# Side-chain substitutions in a nanobody directed at a flavobacterial cytochrome c domain protein

A surface that mixes carboxylates with hydrophobic side chains poses a chemical problem: a binder must cover the nonpolar groups without stripping water from charges it cannot compensate. The site considered here, on a Planctomycete-type cytochrome c domain-containing protein from Flavobacteriia, was such a surface, with an acidic loop beside two helical segments.

Target sequence: MKYNLLYIIPAFILISCTNTSTDDLTDNEPITELVTYNMDIAPIIQNQCTQCHNTTNPSGGLVLENYDDVRMSTETGSLIDRITRNIGDPLIMPQNGQLPPTSINLITQWQTDGYLEN

Starting nanobody (VHH) sequence: EVQLVESGGRLVRTGGSLRLSCAASGYSFARSNYGWFRQAPGKEREVVAAITRYTNITWYADSVKGRFTISRDNAKNTVYLQMNSLKPEDTAVYYCARLDLFGFDELSPSSADYWGQGTQVTVSS

In silico complex, binder last:
């Protein structure tokens, strides 16, 4: 009595909890050029930060509306610390969710490149 | 050298939809920011939408927010403008441009260093 029923083995569902960096999601394009405020950082800040950090609504007394503000917050303030906190940390910024990894990588590269404006 | 070639402009009715394409050729497509501009007869060229390198952050002029969507496909070296709910005031020559300057709050024609030849969009009543 040899009936090998072909059991369709269910695919092993590997639950991956690794947060893959998205700095490569743009078709593996590396950041090979210098990062500047006007090209790369201003769009991130305006998209994610200025709703709560503008002259009209300076949450926490912080305004992030121009190069000098953002450089000071990054160089001497806590901007890098707040955006790099773990999900679930009550001090993370933005409060509604961590920035995409590509955005964080650009801001940290901007610091490494010397806070270029242009 | 960067070349930008727009396509997809045509006559459409009010309330219609249209998708513009901008085929870019050049060594730095994925490492560049792009915008769509338009120029109506007798008016200055104005920015319509922009999209960033790496992060794909988008910006829109108030007159098109909620109706237009800019996107990019780095694998195809192409920038798109999806235009919905078209109005007669959207009638213009539409230009694709590579941006070398910004902050989104300072986008203007001077933000661009390379331009396409333009594609005509006409929205009839």
């Amino acid at each position: 009595m040899k009936y090998n029923l072909l059991y369709i083995i269910p695919a092993f569902i590997l639950i991956s909890c690794t947060n893959t960096s998205t700095d490569d999601l743009t078709d593996n394009e590396p950041i090979t050029e210098l990062v500047t405020y006007n090209m790369d950082i201003a769009p991130i800040i305006q998209n994610q930060c200025t709703q709560c950090h503008n002259t009209t609504n300076p949450s926490g007394g912080l305004v992030l509306e121009n190069y000098d503000d953002v450089r000071m917050s990054t160089e001497t303030g806590s901007l890098i610390d707040r955006i790099t906190r773990n999900i679930g940390d009550p001090l993370i910024m933005p409060q509604n969710g961590q920035l995409p990894p590509t955005s964080i990588n650009l801001i940290t590269q901007w610091q490494t490149d010397g806070y270029l404006e242009n | 050298e960067v070349q930008l070639v727009e396509s997809g402009g045509r006559l459409v009715r009010t309330g219609g939809s249209l998708r513009l394409s901008c085929a870019a050729s050049g060594y730095s497509f994925a490492r560049s920011n792009y915008g769509w501009f338009r120029q109506a007869p007798g008016k200055e060229r104005e920015v319509v939408a922009a999209i960033t390198r790496y992060t794909n952050i988008t910006w829109y002029a108030d007159s098109v927010k909620g109706r237009f969507t800019i996107s990019r496909d780095n694998a195809k070296n192409t920038v798109y403008l999806q235009m919905n709910s078209l109005k007669p005031e959207d009638t213009a020559v539409y230009y694709c441009a590579r941006l070398d300057l910004f902050g989104f709050d300072e986008l203007s024609p001077s933000s661009a260093d390379y331009w396409g030849q333009g594609t005509q969009v006409t929205v009839s009543s």

No experiments informed this comparison; all structures and binding outcomes were computed predictions. Residues are numbered sequentially along each chain, not by an antibody scheme. Each trial modified the incumbent, the best design up to that point, and was judged against it.

## Trial 1: R53T

Arg53, in the binder's second complementarity-determining region (CDR2), formed salt bridges with target Glu33 and Asp40 and lay against Met39. Predicted binding deteriorated sharply after R53T. The variant could not be placed reliably on the target, probably because a short, neutral threonine could neither reach nor compensate the carboxylates.

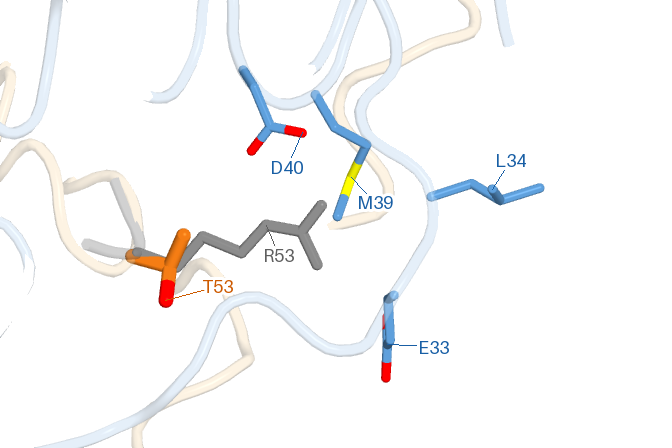
R53T laid onto the earlier design's pose, with the old side chain gray, the new one orange, and target Glu33, Leu34, Met39 and Asp40 blue. In every panel, a dashed line is a polar contact in that particular model; the text follows the consensus of the predictions, so the two can differ.

## Trial 2: A30E/L99I

Ala30 in CDR1 rested against target Glu29, while Leu99 in CDR3 grazed target Met39. With A30E/L99I in place, the binder was predicted to underperform the incumbent. No dependable pose emerged. Repulsion between the new glutamate and Glu29 was plausible, although the two substitutions were not separated.

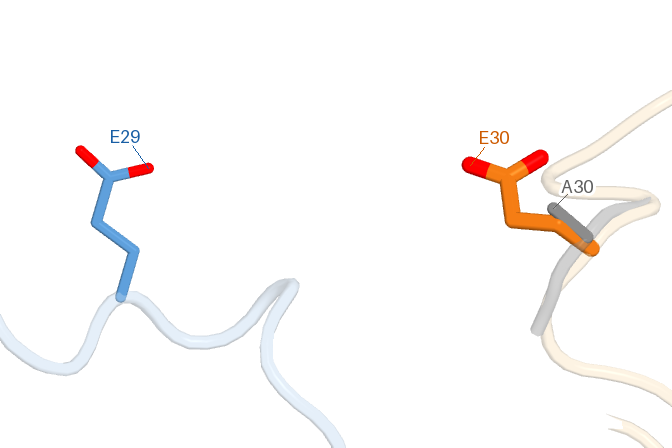
A30E beside target Glu29.

## Trial 3: I57L

Ile57 in CDR2 covered Pro43, Ile44 and Asn47 on a target helix. The I57L variant's modelled engagement remained steady. Leucine kept the same partners, suggesting that either aliphatic shape suited this patch. Binder Phe102 and Gly103 lost their contacts with target Asn38 at no evident net cost, and the incumbent was retained.

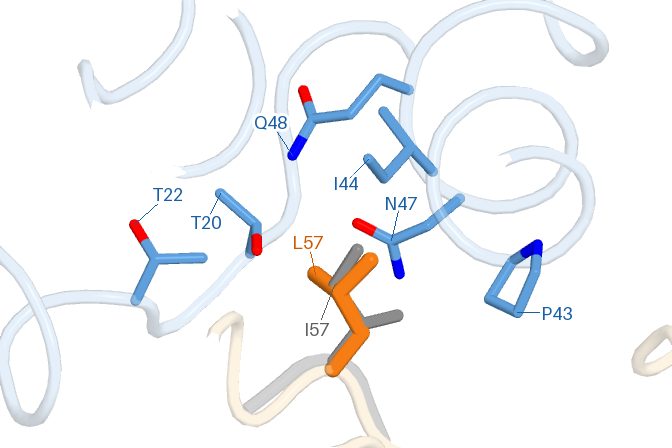
I57L near target Pro43, Ile44 and Asn47.

## Trial 4: T55D

Thr55 in CDR2 sat against target Ile44. Computed binding with T55D worsened greatly, and no bound arrangement could be assigned with confidence. The likely cause was the cost of desolvating a carboxylate beside a hydrophobic residue on an already acidic surface.

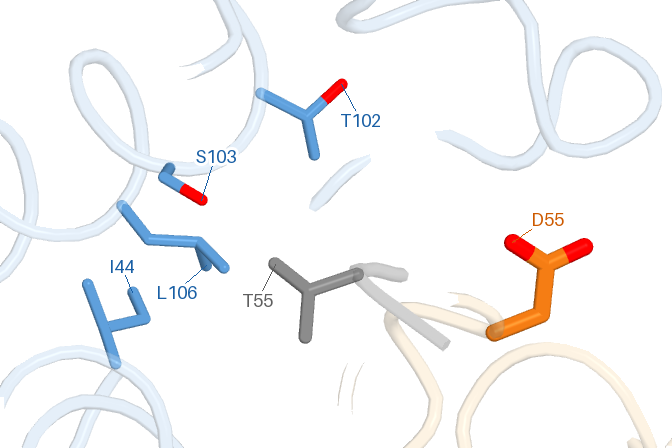
T55D superimposed on the earlier pose, with target Ile44, Thr102, Ser103 and Leu106.

## Trial 5: N33F/Y54G

Asn33 in CDR1 hydrogen-bonded to the backbone of target Met39, and Tyr54 in CDR2 packed against target Ile31 and Leu106. Predicted binding deteriorated severely after N33F/Y54G, leaving the pose unresolved. The pair removed both a polar amide and the tyrosine ring, and this trial alone could not apportion the loss.

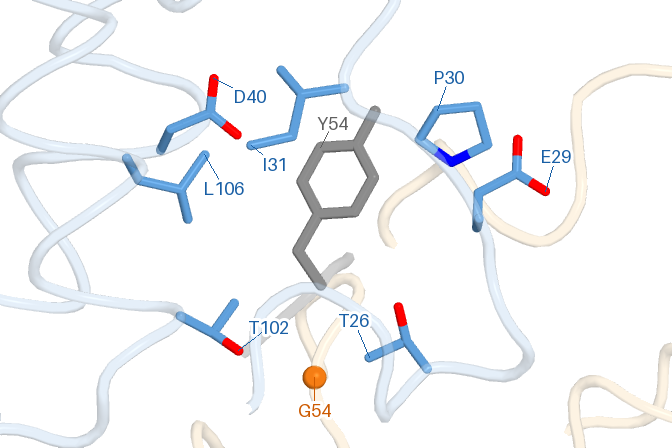
Y54G from the double variant, overlaid on the earlier pose near target Glu29, Ile31 and Leu106.

## Trial 6: F102E

Phe102 in CDR3 leaned on target Asn38. With F102E in place, the binder matched the incumbent in predicted binding and did not replace it. Glutamate still contacted Asn38, although binder Asn33 lost its hydrogen bond to target Met39. An aromatic ring therefore seemed dispensable at this position.

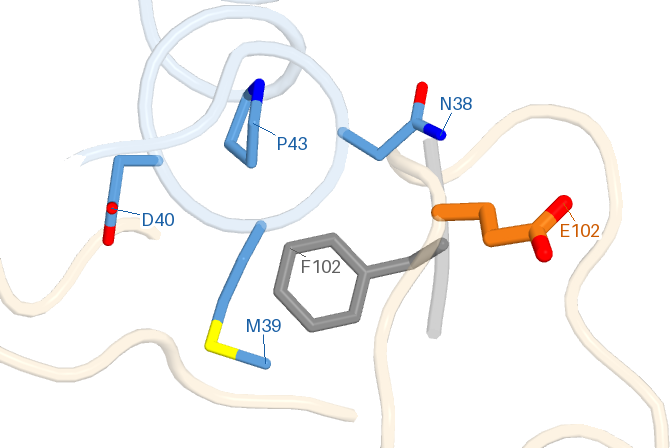
F102E with target Asn38, Met39, Asp40 and Pro43.

## Trial 7: Y54G

Binder Tyr54, the partner of target Ile31 and Leu106, was next replaced alone. The Y54G variant's modelled engagement faded drastically, and its placement was uncertain. Glycine here was thus sufficient for a large loss without N33F, presumably because it uncovered the hydrophobic patch and may also have loosened CDR2.

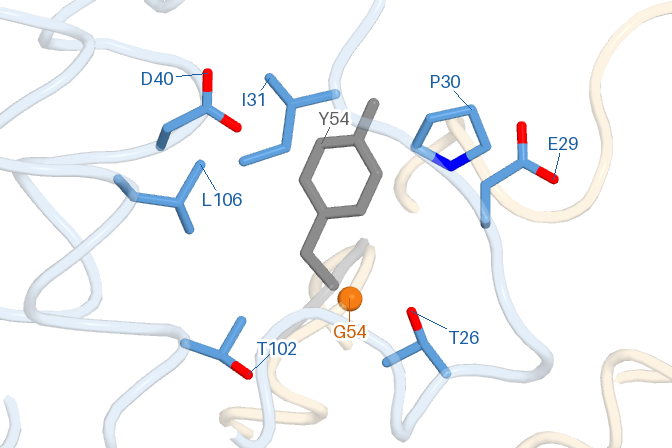
Y54G laid onto the earlier pose, among target Glu29, Pro30, Ile31 and Leu106.

## Trial 8: L101S/F102M

In CDR3, Leu101 had no persistent target contact, whereas Phe102 lay against target Asn38. Predicted binding with L101S/F102M improved, and this variant became the incumbent.

Ser101 only brushed target Asn38 and Met39, but Met102 made a backbone-to-backbone hydrogen bond with Asn38 and packed against Met39 and Pro43. Binder Phe104 gained packing against target Gln46, while binder Arg53 lost its salt bridge to target Glu33. Flexible methionine may have seated the loop more closely, though serine could equally have altered its conformation; the gain belonged to the pair.

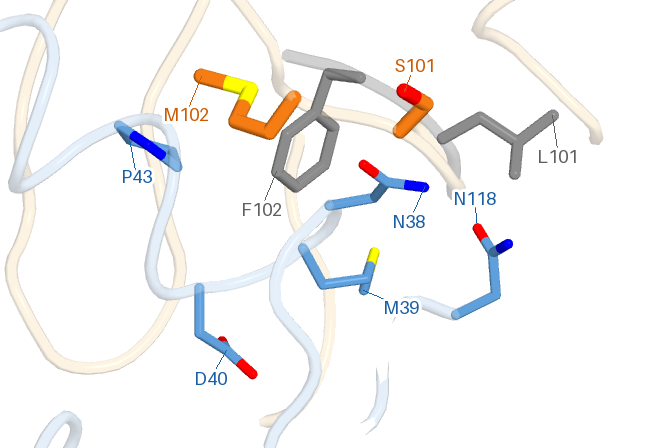
L101S/F102M near target Asn38, Met39, Asp40 and Pro43.

## Trial 9: R53W

In the new incumbent, binder Arg53 paired with target Asp40, touched Met39 and hydrogen-bonded to the Leu34 backbone. Computed binding deteriorated steeply after R53W, with no credible pose. A bulky, rigid indole apparently could not stand in for a positive charge on a flexible chain.

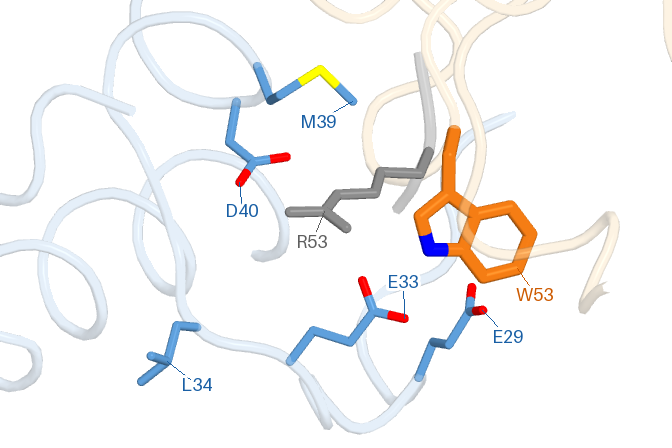
R53W with target Glu33, Leu34, Met39 and Asp40.

## Trial 10: N56G

Asn56 in CDR2 made only glancing contact with target Ser21 and Thr26. With N56G in place, the binder was predicted to match the incumbent, which was kept. Glycine had no lasting target contact, suggesting that the asparagine side chain had contributed little in this background.

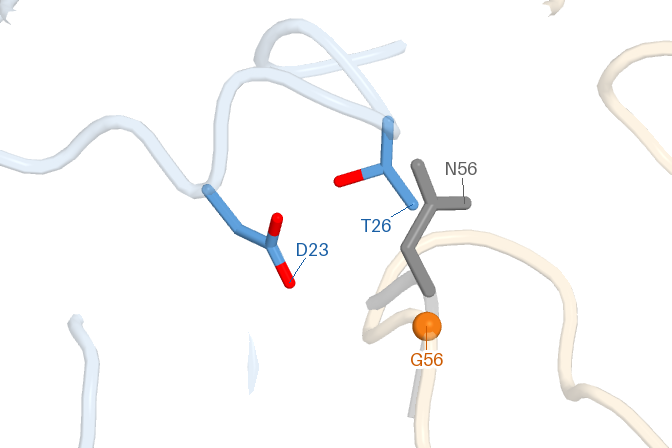
N56G near target Asp23 and Thr26.

## Trial 11: D105N

Asp105 in CDR3 lay just within reach of target Gln46. The D105N variant's predicted engagement remained steady, and the substitution was not carried forward. Asparagine made the same marginal contact, while binder Phe104 lost its packing against Gln46. Removing a negative charge at this peripheral position seemed to offer no net benefit.

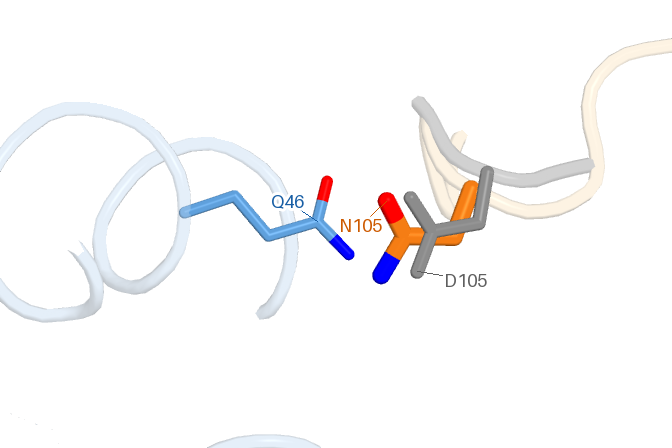
D105N beside target Gln46.

## Trial 12: R53M/G103E

Binder Arg53 engaged target Leu34, Met39 and Asp40, while Gly103 in CDR3 skimmed target Asn38, Ala42 and Gln46. Modelled binding with R53M/G103E worsened greatly, and no reliable complex was obtained. Loss of the arginine's polar interactions would fit the earlier trials, but the added glutamate may also have contributed.

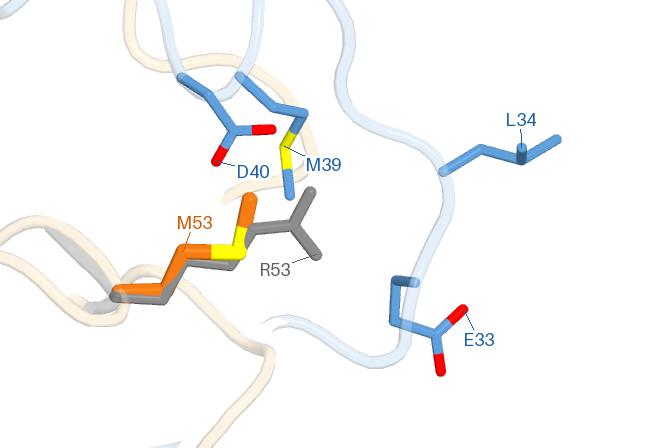
R53M superimposed on the earlier pose, with target Glu33, Leu34, Met39 and Asp40.

## Trial 13: R53H/Y54I

This trial replaced both binder Arg53, the partner of target Asp40, and its neighbour Tyr54, which covered target Glu29, Ile31 and Leu106. Predicted binding deteriorated sharply after R53H/Y54I. The binder's orientation could not be established. Histidine is shorter than arginine and mostly neutral, and isoleucine lacks tyrosine's flat face, so either could have been responsible.

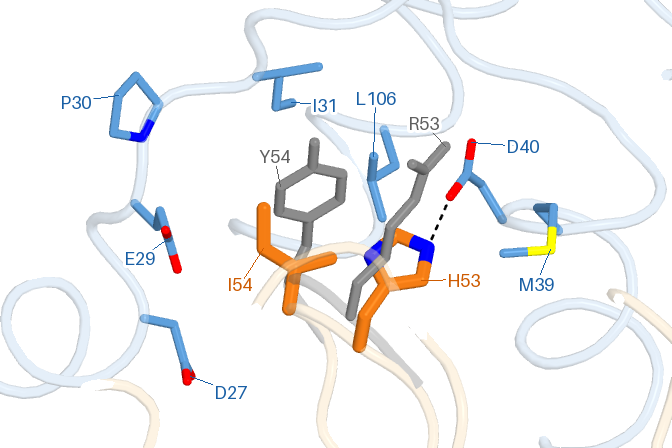
R53H/Y54I among target Glu29, Ile31, Met39, Asp40 and Leu106.

## Trial 14: I57Q

Binder Ile57 now contacted target Ser21 as well as Pro43, Ile44 and Asn47. With I57Q in place, the binder was predicted to underperform the incumbent.

Glutamine still packed against Pro43 and Ile44 and hydrogen-bonded to Asn47, as did the backbone of binder Thr58. Binder Arg53 also regained its salt bridge to target Glu33. These added contacts did not explain the decline; possibly they failed to repay the desolvation of an amide on a nonpolar patch.

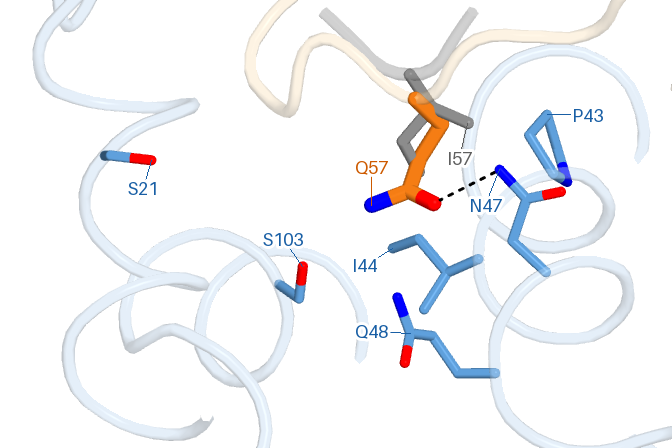
I57Q with target Ser21, Pro43, Ile44 and Asn47.

## Trial 15: G103V

Binder Gly103 had only light contact with target Asn38, Ala42 and Gln46. The G103V variant's predicted engagement intensified, making it the incumbent, with L101S/F102M retained.

Valine packed against Asn38. Farther away, binder Arg31 gained contact with target Glu29, and the backbones of binder Tyr54 and target Asp27 formed a hydrogen bond. The branched side chain probably filled unused space and may have restrained CDR3, although its link to the distant changes was unclear.

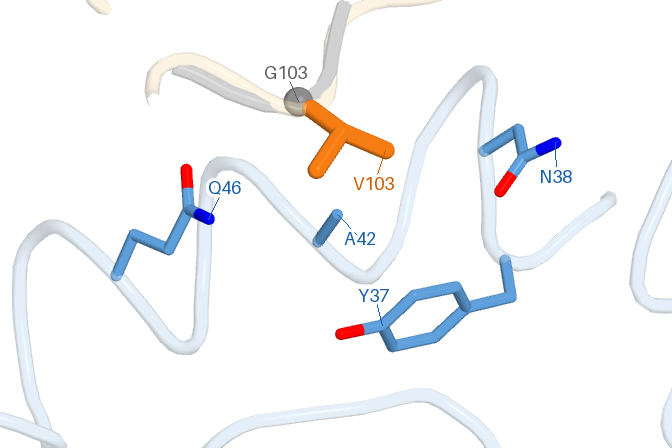
G103V near target Tyr37, Asn38, Ala42 and Gln46.

## Trial 16: Y54W/T55A

Binder Tyr54 combined its backbone bond to target Asp27 with packing against Glu29, Ile31 and Leu106. Binder Thr55 lightly touched target Thr26, Ile44, Thr102, Ser103 and Leu106. Computed binding with Y54W/T55A worsened severely.

The pose shifted, with Trp54 lying against target Asp40 and Leu106 and Ala55 making only marginal contacts. Binder Arg31 lost its contacts with target Glu29 and Thr32, and binder Arg53 its bond to target Leu34. The larger ring may have displaced the binder, but an effect of alanine could not be excluded.

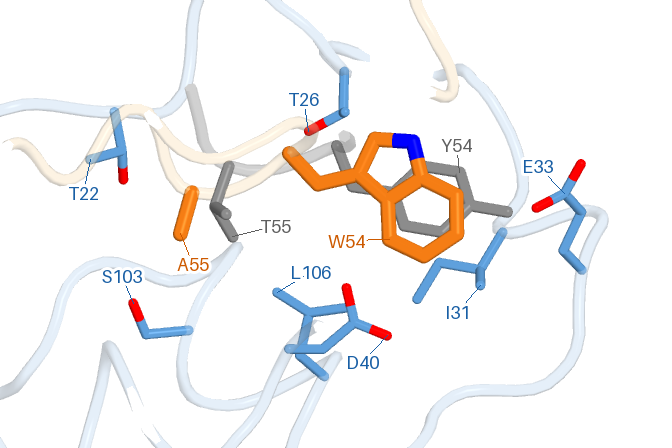
Y54W/T55A among target Ile31, Asp40, Ser103 and Leu106.

## Trial 17: Y54N

Binder Tyr54, in contact with target Asp27, Glu29, Ile31 and Leu106, was exchanged for asparagine. Predicted binding deteriorated after Y54N. Asn54 hydrogen-bonded to target Glu33 but kept none of the tyrosine's packing, and binder Ala30 and Arg31 lost packing against the acidic loop. The new polar contact apparently could not replace a broad aromatic surface.

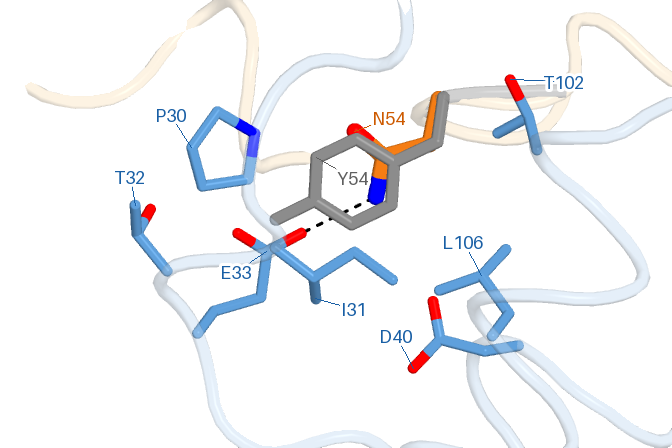
Y54N with target Ile31, Glu33, Asp40 and Leu106.

## Trial 18: R53Q/L99I

In the incumbent, binder Arg53 formed salt bridges with target Glu33 and Asp40 and bonded to the Leu34 backbone, while binder Leu99 grazed target Met39. With R53Q/L99I in place, the binder was predicted to underperform by a wide margin.

Gln53 scarcely reached Asp40, and Ile99 remained marginal. Binder Thr55 gained contact with target Ser103, but the packing of CDR1 against target Glu29 and the backbone bond to target Asp27 disappeared. Loss of the positive charge was the likeliest cause, although L99I was never tested alone.

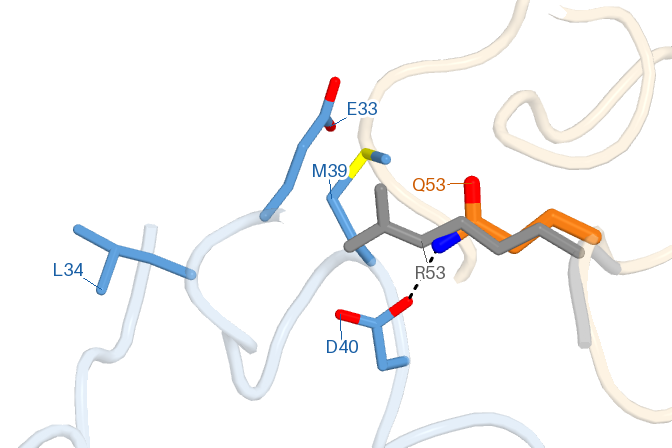
R53Q with target Glu33, Leu34, Met39 and Asp40.

## The resulting design and the preferences of the site

The best design carried L101S/F102M/G103V. Its predicted binding was far better than that of the starting nanobody, and its interface was modelled with moderate confidence.

Final sequence: EVQLVESGGRLVRTGGSLRLSCAASGYSFARSNYGWFRQAPGKEREVVAAITRYTNITWYADSVKGRFTISRDNAKNTVYLQMNSLKPEDTAVYYCARLDSMVFDELSPSSADYWGQGTQVTVSS

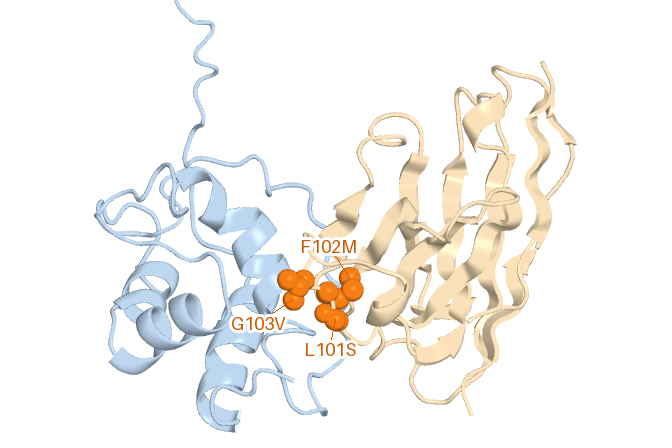
The final complex, with the target pale blue, the binder pale orange, and the side chains changed by L101S/F102M/G103V as orange spheres.

The predictions favored an interface anchored by CDR2. At binder position 53 they favored arginine, whose long cationic side chain reached target Asp40, Glu33 and the Leu34 backbone; every variant lacking it fared far worse. At position 54 they favored tyrosine, spread over target Glu29, Ile31 and Leu106, and at position 57 isoleucine or leucine against target Pro43 and Ile44. In CDR1, Ala30, Arg31 and Asn33 lined the acidic loop, though none was varied alone.

CDR3 was more accommodating. There the predictions favored Ser101 together with Met102, and a compact hydrophobic valine at 103, so that the loop, with Phe104, covered target Asn38, Met39, Pro43 and Gln46.

They disfavored small replacements for binder Tyr54, glutamine at 57, aspartate at 55 and, less certainly, tryptophan at 54 or glutamate at 30. Glutamate was tolerated at 102, so the cost of negative charge appeared to depend on its location. Overall, the modelled site preferred a positive charge directed at its carboxylates and close nonpolar packing alongside, for which added hydrogen bonds were a poor substitute.